Scientist: How does an antibody grip a largely helical surface where oily and aromatic side chains lie among charged ones? It has to cover the former without stranding the latter away from water. Our target is DNA-directed RNA polymerase subunit M from Roseburia.

The target sequence is: MMKIYICPQCGWLRMVSRRKDVECHQCGNAQMRLTNLDLEKYTSMSEQDRISYADAWLYIHNRQKD

The starting antibody Fv is: VH: EVQLVQSGAEVKKPGASVKVSCKASGYTFDGGAMHWVRQAPGQGLEWIGGILPTFDEIKYRRKFQGRVTMTADTSTSTVYMELSSLRSEDTAVYYCTRPGHTSRSIPAAYWGQGTLVTVSS VL: DVQVTQSPSSLSASVGDRVTITCRSSQSAYDDPFNYLPSWYLHKPGKAPQLLIYGASNRASGVPDRFSGSGSGTDFTLTISSLQPEDFATYYCLQGNLMAYTFGQGTKVEIK

Predicted structure:
């Protein structure tokens, strides 16, 4: 089952088949994180939709709390 | 092409509520924020709040906290803004707006046509 | 909260004039989803606002080249190099982040 990962540093999205170590090939970050996108959704997204998702993900997960 | 189409004008009495809809087309309804902005007569643009449906995140301007509720229906690509306990000062044109996505997030790139809400006795 | 102040609040100008509007923020802006570089909008009665400039200096698609933006830090400028009849409107700058917007109070450009 293919899973969709995101780089928490640069927002690069990657499709991966059941790997434990998922490295970002854009910035070299070794700790990519699992998204809530399934494969069907990811493949239906335009480049603009993927950029929008990544920006939102980065904001939500990297924002400074209280 | 991204389009935002809003529900029609409303006339309300003080103390009532209004619910305005904004239907998006021309993109998938994912990752993107939707914002609500109003303009009262003779006044500037005033941000009300934003919703990020994919991540279940909502933020309201403090002034509206407790009176505004934003919801989304992803199956119809529609966002709603409900404002309660209406008063004459809430008379305004209400807009939905969302970011663009050329090379980076572009705030308020697309706008709905506006919905006039009139609050009068 | 971020405060955004435009100046002037209004101005009178003639067709062909060079117009400069400034936007000052209480916080420095950055080009990321946490604190956007300012955007500029044109708003006419009965119409939705129209994006002119984003990222401080990038012209939106279809916007004439007489519109330009500049600035850094807390101070930003919209310039109209030669005012046209269709440019009489109210102009707003916007600062904020992905989840929250702050508009300046607006600058009304009126015919002299």
């Amino acid at each position: 089952m293919m899973k969709i990962y995101i780089c928490p540093q640069c927002g690069w999205l990657r499709m991966v088949s059941r790997r434990k170590d998922v490295e970002c090939h854009q910035c070299g970050n070794a700790q990519m994180r699992l998204t809530n996108l399934d494969l069907e959704k990811y493949t239906s997204m335009s480049e603009q939709d993927r950029i929008s998702y990544a920006d939102a993900w980065l904001y939500i997960h990297n924002r400074q709390k209280d | 092409e991204v389009q935002l189409v809003q529900s029609g004008a409303e006339v309300k009495k003080p103390g009532a509520s209004v619910k305005v809809s904004c239907k998006a087309s021309g993109y998938t309804f994912d990752g993107g924020a939707m914002h609500w902005v109003r303009q009262a007569p003779g006044q500037g643009l005033e941000w009300i709040g934003g919703i990020l449906p994919t991540f279940d995140e909502i933020k309201y301007r403090r002034k509206f906290q407790g009176r505004v509720t934003m919801t989304a229906d992803t199956s119809t690509s529609t966002v709603y803004m409900e404002l309660s306990s209406l008063r004459s000062e809430d008379t305004a044109v209400y807009y939905c707006t969302r970011p663009g996505h050329t090379s980076r997030s572009i705030p308020a790139a697309y706008w709905g046509q506006g919905t006039l809400v009139t609050v009068s006795s | 909260d971020v405060q955004v102040t435009q100046s002037p609040s209004s101005l009178s100008a003639s067709v062909g004039d060079r117009v400069t509007i400034t936007c000052r923020s209480s916080q420095s802006a950055y080009d990321d989803p946490f604190n956007y570089l300012p955007s500029w909008y044109l708003h006419k009665p009965g119409k939705a606002p129209q994006l002119l400039i984003y990222g401080a200096s990038n012209r939106a698609s279809g916007v004439p080249d007489r519109f330009s933006g500049s600035g850094s830090g807390t101070d930003f400028t919209l310039t109209i190099s030669s005012l046209q009849p269709e440019d009489f409107a109210t102009y707003y700058c916007l600062q904020g982040n992905l989840m929250a917007y702050t508009f300046g109070q607006g600058t009304k450009v009126e015919i002299k």

Colleague: The structures and binding effects here may be plausible, but all are computed and none is measured. Numbering runs sequentially along each chain, not by an antibody scheme. Each design is built from, and compared with, the best so far, called the reference.

Scientist: Take heavy-chain T28V with light-chain L98S. The threonine, in CDR-H1, hydrogen-bonds to target Asp49, and the leucine, in CDR-L3, rests against target Ala56 and Tyr59. Is predicted binding up, down or flat?

Colleague: Down, so the start remains the reference. The variant cannot be placed reliably on the target. Valine lacks the hydroxyl and serine offers little hydrophobic surface, so either could be responsible.

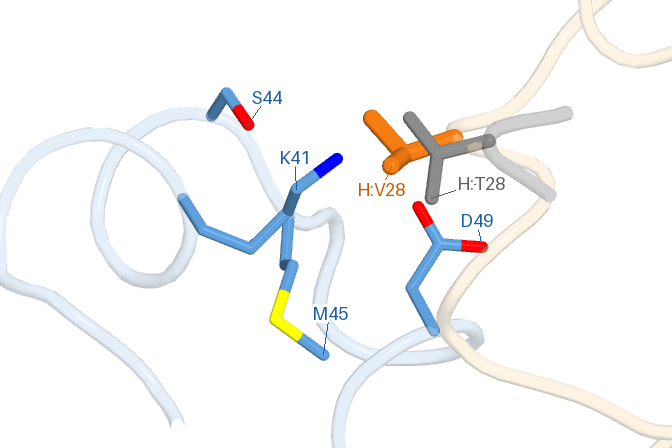
Heavy-chain T28V near target Met45 and Asp49, with the old side chain gray, the new one orange and target residues blue. Here and below, any dashes link polar atoms that lie close in one sampled model; the text follows the consensus of the predictions, so the two can differ.

Scientist: Heavy-chain Phe55, in CDR-H2, contacts target Tyr53, Ala56, Trp57 and Ile60. Light-chain Phe34, in CDR-L1, contacts target Leu58, Tyr59, Asn62 and Arg63. What is expected of F55I with F34Y?

Colleague: Binding is likely to be severely impaired. No trustworthy pose emerges. Isoleucine may fit poorly where a flat ring lay, though the tyrosine's added hydroxyl could also contribute.

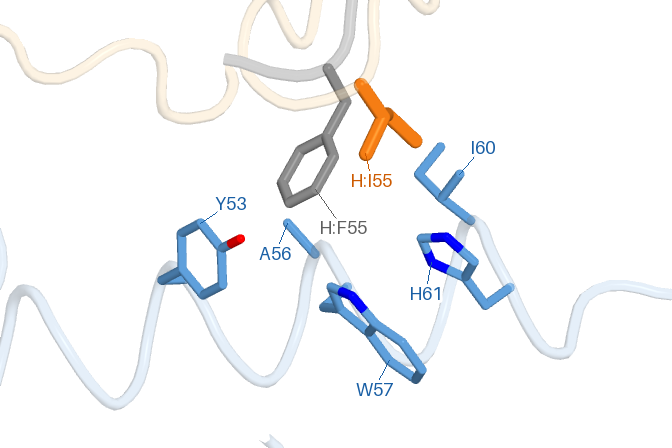
Heavy-chain F55I, laid onto the earlier design's pose, with target Tyr53, Ala56, Trp57 and Ile60.

Scientist: Heavy-chain Gly32, in CDR-H1, only grazes target Ser52. Is binding preserved, improved or reduced by G32W?

Colleague: Improved, in the prediction, and this becomes the reference. The tryptophan lies against target Gln48, Asp49 and Ser52 and hydrogen-bonds to Asp49. Heavy-chain Thr28 also gains contacts with target Met45 and Asp49. The indole probably fills vacant space while offering a donor suited to this polar patch.

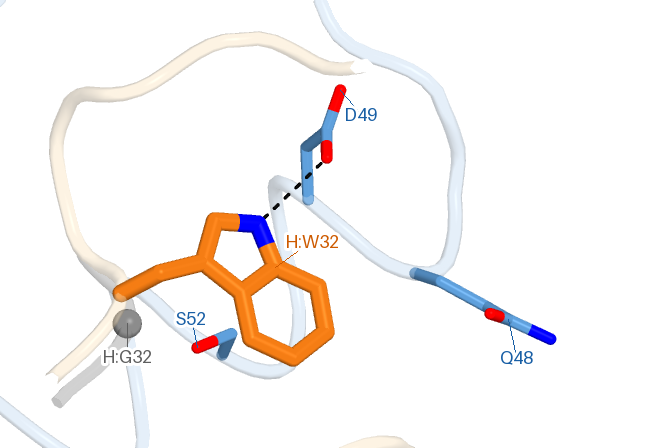
Heavy-chain G32W with target Gln48, Asp49 and Ser52.

Scientist: Heavy-chain Thr54, in CDR-H2, leans on target Tyr53, and heavy-chain His101, in CDR-H3, now just brushes target Gln48. Would the antibody bind better or worse after T54I and H101A?

Colleague: Better, by the model, and both are carried forward. Isoleucine keeps the Tyr53 contact and its backbone hydrogen-bonds to target Asn36, while alanine settles against Gln48. An oilier neighbour may suit the tyrosine, and a smaller residue may allow closer approach, but the credit cannot be divided.

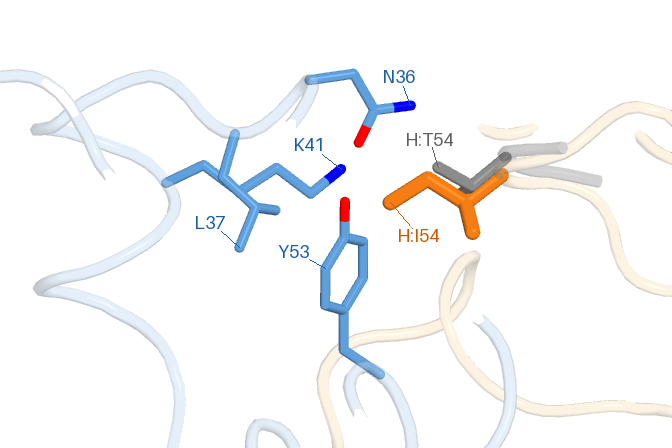
Heavy-chain T54I with target Asn36 and Tyr53.

Scientist: Suppose heavy-chain W32Q and light-chain L98W go in, replacing the indole on target Gln48, Asp49 and Ser52 and the leucine on target Ala56 and Tyr59. Is the complex more or less stable?

Colleague: Much less stable, as computed. Glutamine hydrogen-bonds to Asp49 and Ser52 but loses the ring's packing, and the backbone bond from heavy-chain Gly31 to Ser52 disappears. The new tryptophan keeps the leucine's partners and reaches target Ile60, while heavy-chain Leu52 leaves Ala56. Hydrogen bonds may be a poor substitute for the ring, or the added bulk may disturb the fit.

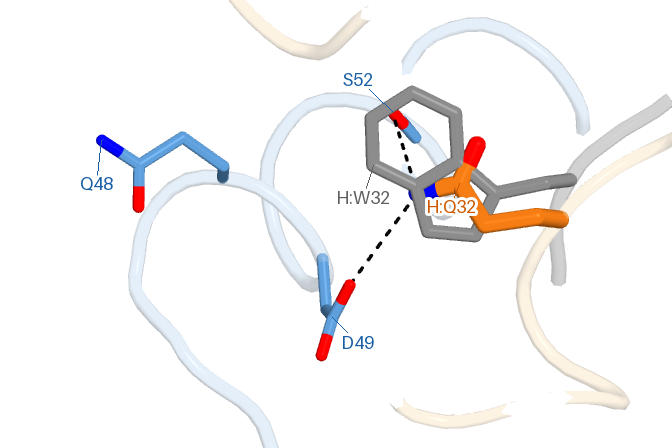
Heavy-chain W32Q with target Gln48, Asp49 and Ser52.

Scientist: Now heavy-chain F55L alone, changing the ring that meets target Tyr53, Ala56, Trp57 and Ile60. Up, down or flat?

Colleague: Predicted binding is sharply down. Leucine loses Ile60 and keeps the others. Since it is still hydrophobic, this patch seems to need the reach and flat face of phenylalanine, which suit its aromatic neighbours.

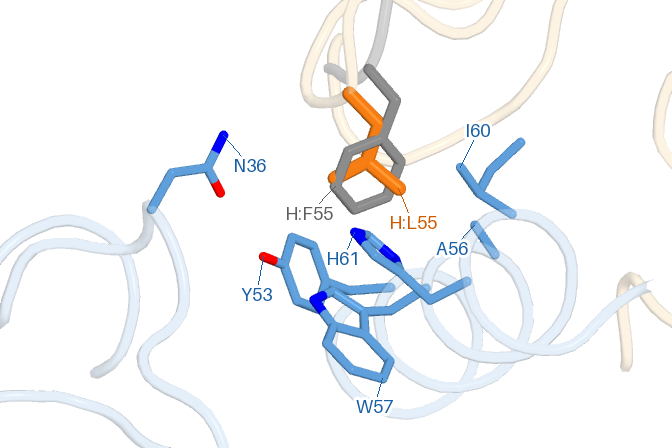
Heavy-chain F55L with target Tyr53, Ala56, Trp57 and Ile60.

Scientist: Light-chain Asn97, in CDR-L3, sits against target Tyr59. What is the expected outcome of N97R?

Colleague: Likely comparable to the reference, which stays. Arginine lies against the same tyrosine and gains no salt bridge, so its charge apparently adds little.

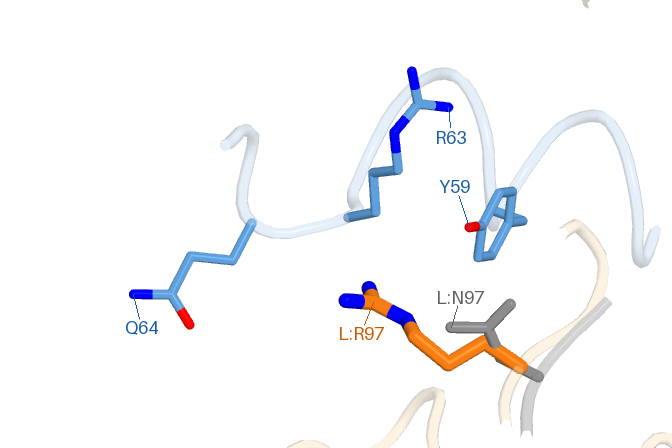
Light-chain N97R with target Tyr59, Arg63 and Gln64.

Scientist: Does light-chain L98R, at the leucine touching target Ala56 and Tyr59, preserve, improve or reduce binding?

Colleague: It reduces modelled binding. Arginine retains Tyr59 but trades Ala56 for target Asp55, without forming a salt bridge. A compact nonpolar side chain probably covers the alanine's methyl group better.

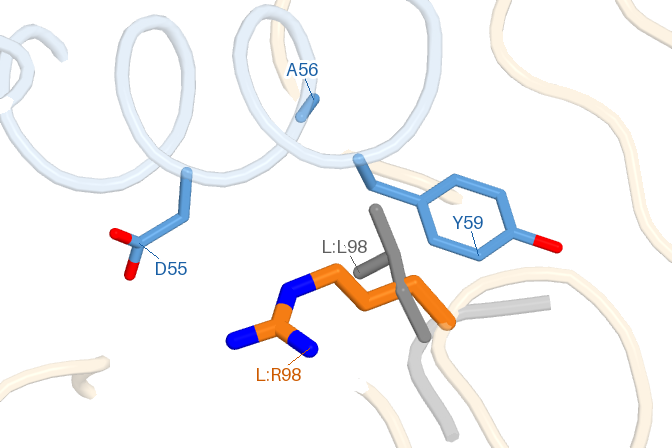
Light-chain L98R with target Asp55, Ala56 and Tyr59.

Scientist: Heavy-chain Ile54 touches target Tyr53 and bonds through its backbone to target Asn36. Better or worse after I54V?

Colleague: Neither, binding is expected to be similar, and isoleucine stays. Valine makes both contacts, suggesting that isoleucine's extra carbon is dispensable.

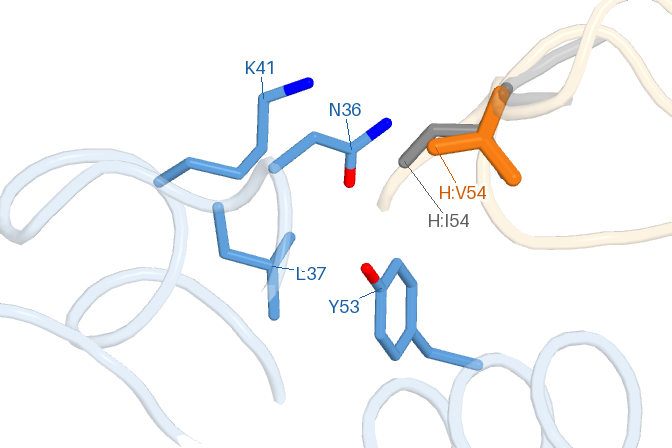
Heavy-chain I54V with target Asn36 and Tyr53.

Scientist: Consider heavy-chain W32S and I54L, altering the indole on target Gln48, Asp49 and Ser52 and the isoleucine by target Asn36 and Tyr53. More or less stable?

Colleague: The predicted complex is far less stable. Leucine keeps the isoleucine's contacts, but serine scarcely reaches Ser52. Heavy-chain Thr28 loses its hydrogen bonds to Asp49 and its contact with target Met45, and heavy-chain Asp30 comes close to the like-charged Asp49. That points toward the missing indole, although this design does not isolate it.

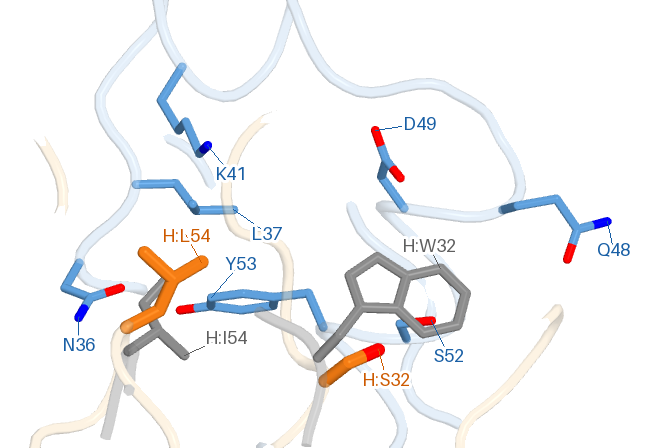
Heavy-chain I54L and W32S with target Asn36, Gln48, Asp49, Ser52 and Tyr53.

Scientist: Heavy-chain W32N replaces that same indole, and heavy-chain R104H changes a CDR-H3 arginine that skims target Asp55. Together, up, down or flat?

Colleague: Down, the prediction says. Asparagine makes only glancing contact with target Asp49 and Ser52, histidine finds no lasting partner, and heavy-chain Gly31 loses its bond to Ser52. Asparagine is plausibly too small to replace the ring, but a cost from histidine cannot be excluded.

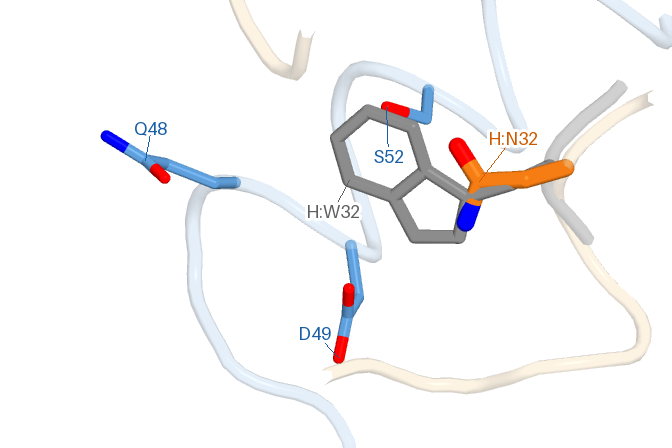
Heavy-chain W32N with target Gln48, Asp49 and Ser52.

Scientist: What should we expect from light-chain F34L, where the ring covers target Leu58, Tyr59, Asn62 and Arg63?

Colleague: Predicted binding is comparable, and the reference is unchanged. Leucine gives up Leu58 and holds the rest, so an aromatic ring appears optional here.

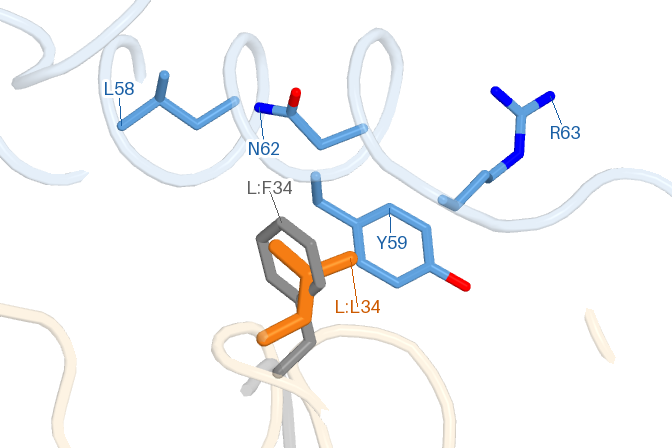
Light-chain F34L with target Leu58, Tyr59, Asn62 and Arg63.

Scientist: Heavy-chain Thr28 touches target Met45 and hydrogen-bonds to target Asp49, a partner it shares with heavy-chain Trp32. Is binding preserved, improved or reduced by T28N with W32N?

Colleague: Reduced, as modelled. Heavy-chain Asn28 still touches Asp49 but hydrogen-bonds to target Lys41 instead. Heavy-chain Asn32 hardly meets target Ser52, and the neighbouring glycine's bond to that serine is lost again. Both designs containing W32N fall behind, which suggests a shared cause without proving it.

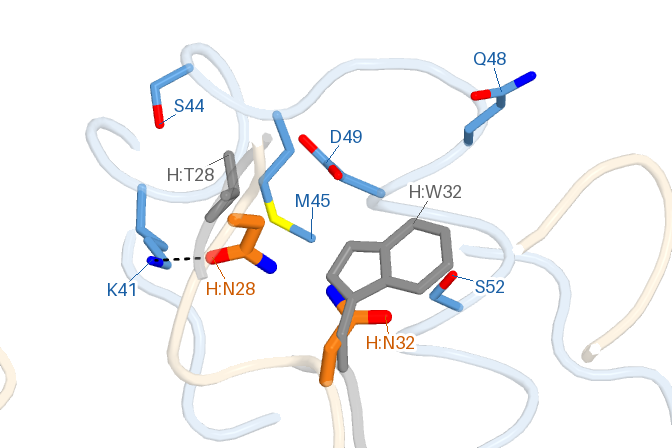
Heavy-chain T28N and W32N with target Lys41, Met45, Asp49 and Ser52.

Scientist: Heavy-chain Gly31, in CDR-H1, makes that backbone bond to target Ser52. Would G31S bind better or worse?

Colleague: Neither, by the prediction, so it is not adopted. The bond survives, and serine's small polar side chain picks up nothing new.

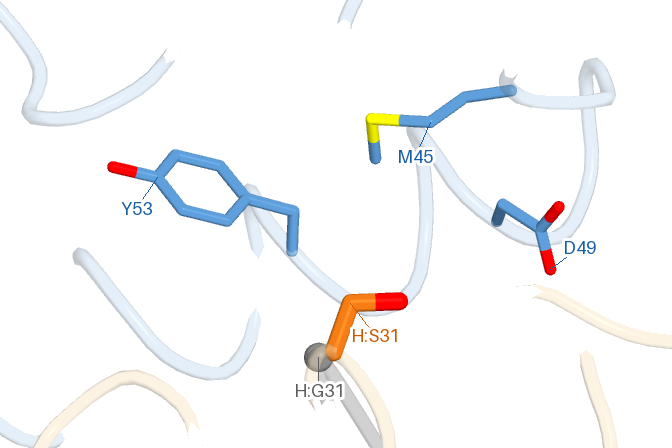
Heavy-chain G31S with target Met45, Asp49 and Tyr53.

Scientist: Light-chain Phe34 spans target Leu58, Tyr59, Asn62 and Arg63, and light-chain Met99, in CDR-L3, also meets Tyr59. Would F34M with M99K make the complex more or less stable?

Colleague: Far less stable in the model. Both new residues touch Tyr59, but the ring's other contacts vanish. Lysine puts positive charge near Arg63, which loses its salt bridge to heavy-chain Glu57. Repulsion and lost packing may both contribute.

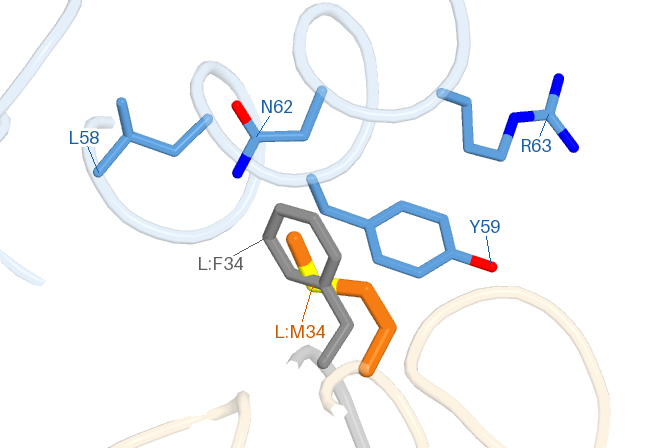
Light-chain F34M with target Leu58, Tyr59, Asn62 and Arg63.

Scientist: Heavy-chain Tyr27, in CDR-H1, has only marginal contact with target Asp49. Up, down or flat for Y27N?

Colleague: Computed binding is flat, and tyrosine stays. Asparagine hydrogen-bonds to Asp49, and heavy-chain Phe29 gains contact with target Lys41, Met45 and Asp49. However, heavy-chain Thr28 loses Met45 and its bonds to Asp49, so gains and losses seem to cancel.

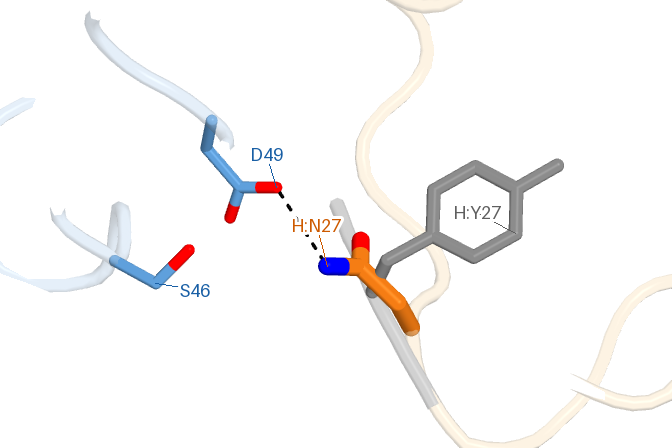
Heavy-chain Y27N with target Ser46 and Asp49.

Scientist: Heavy-chain Glu57, in CDR-H2, rests on target Ile60 and pairs with target Arg63. How is E57D expected to compare?

Colleague: Likely level with the reference, which keeps glutamate. Aspartate retains the contact and the salt bridge, so the pairing evidently tolerates a shorter acid.

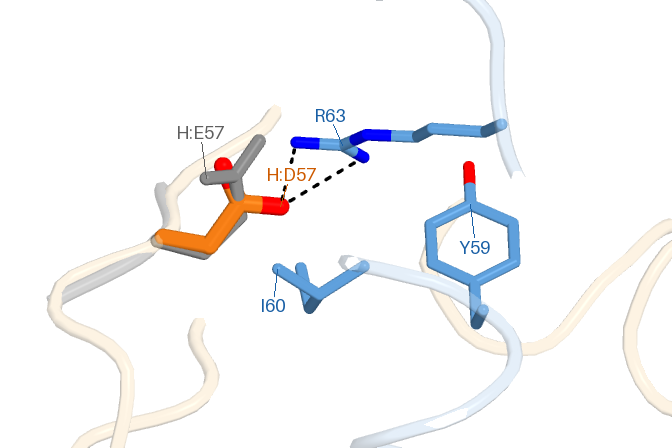
Heavy-chain E57D with target Ile60 and Arg63.

Scientist: Is binding preserved, improved or reduced following heavy-chain G31V, at the glycine whose backbone bonds to target Ser52?

Colleague: Improved, in the prediction, making this the reference. Valine keeps the bond and nestles against target Met45, Asp49 and Tyr53. Its branched nonpolar side chain probably fills a space that glycine and serine leave open.

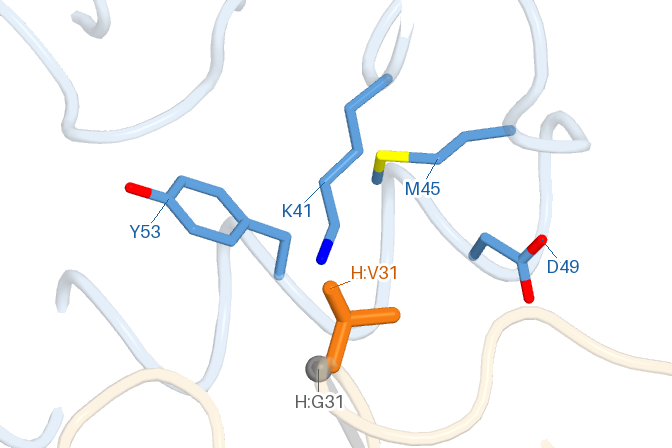
Heavy-chain G31V with target Met45, Asp49 and Tyr53.

Scientist: Which design is best overall?

Colleague: The one carrying heavy-chain G31V, G32W, T54I and H101A, with the light chain unchanged. It is predicted to bind far better than the start, and its interface is modelled with confidence.

Its sequence is: VH: EVQLVQSGAEVKKPGASVKVSCKASGYTFDVWAMHWVRQAPGQGLEWIGGILPIFDEIKYRRKFQGRVTMTADTSTSTVYMELSSLRSEDTAVYYCTRPGATSRSIPAAYWGQGTLVTVSS VL: DVQVTQSPSSLSASVGDRVTITCRSSQSAYDDPFNYLPSWYLHKPGKAPQLLIYGASNRASGVPDRFSGSGSGTDFTLTISSLQPEDFATYYCLQGNLMAYTFGQGTKVEIK

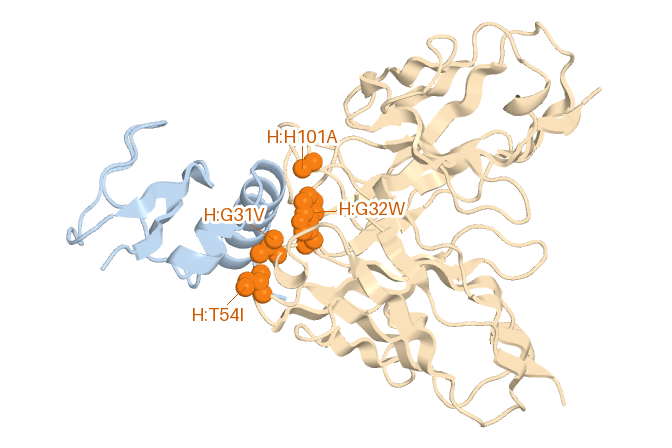
The whole final complex, with the target pale blue, the binder pale orange and side chains that differ from the start as orange spheres.

Scientist: So what does this target want from a binder?

Colleague: The predictions favor a well-filled CDR-H1: heavy-chain Val31 against target Met45 and Tyr53, heavy-chain Trp32 across target Gln48, Asp49 and Ser52, and heavy-chain Thr28 hydrogen-bonding to Asp49. They favor the ring of heavy-chain Phe55 among target Tyr53, Ala56, Trp57 and Ile60. Isoleucine or valine serves at heavy-chain 54, alongside a small heavy-chain Ala101.

Around target Tyr59, they favor moderately sized hydrophobic residues, namely light-chain Leu98 and Met99, with phenylalanine or leucine at light-chain 34. Acids meet the flanking positive charges, heavy-chain Asp30 at target Lys41 and either acid at heavy-chain 57 for target Arg63.

Avoid an aliphatic replacement for heavy-chain Phe55, and arginine at light-chain 98. On the less certain evidence of paired mutations, also avoid smaller polar residues at heavy-chain 32 and positive charge at light-chain 99, beside target Arg63.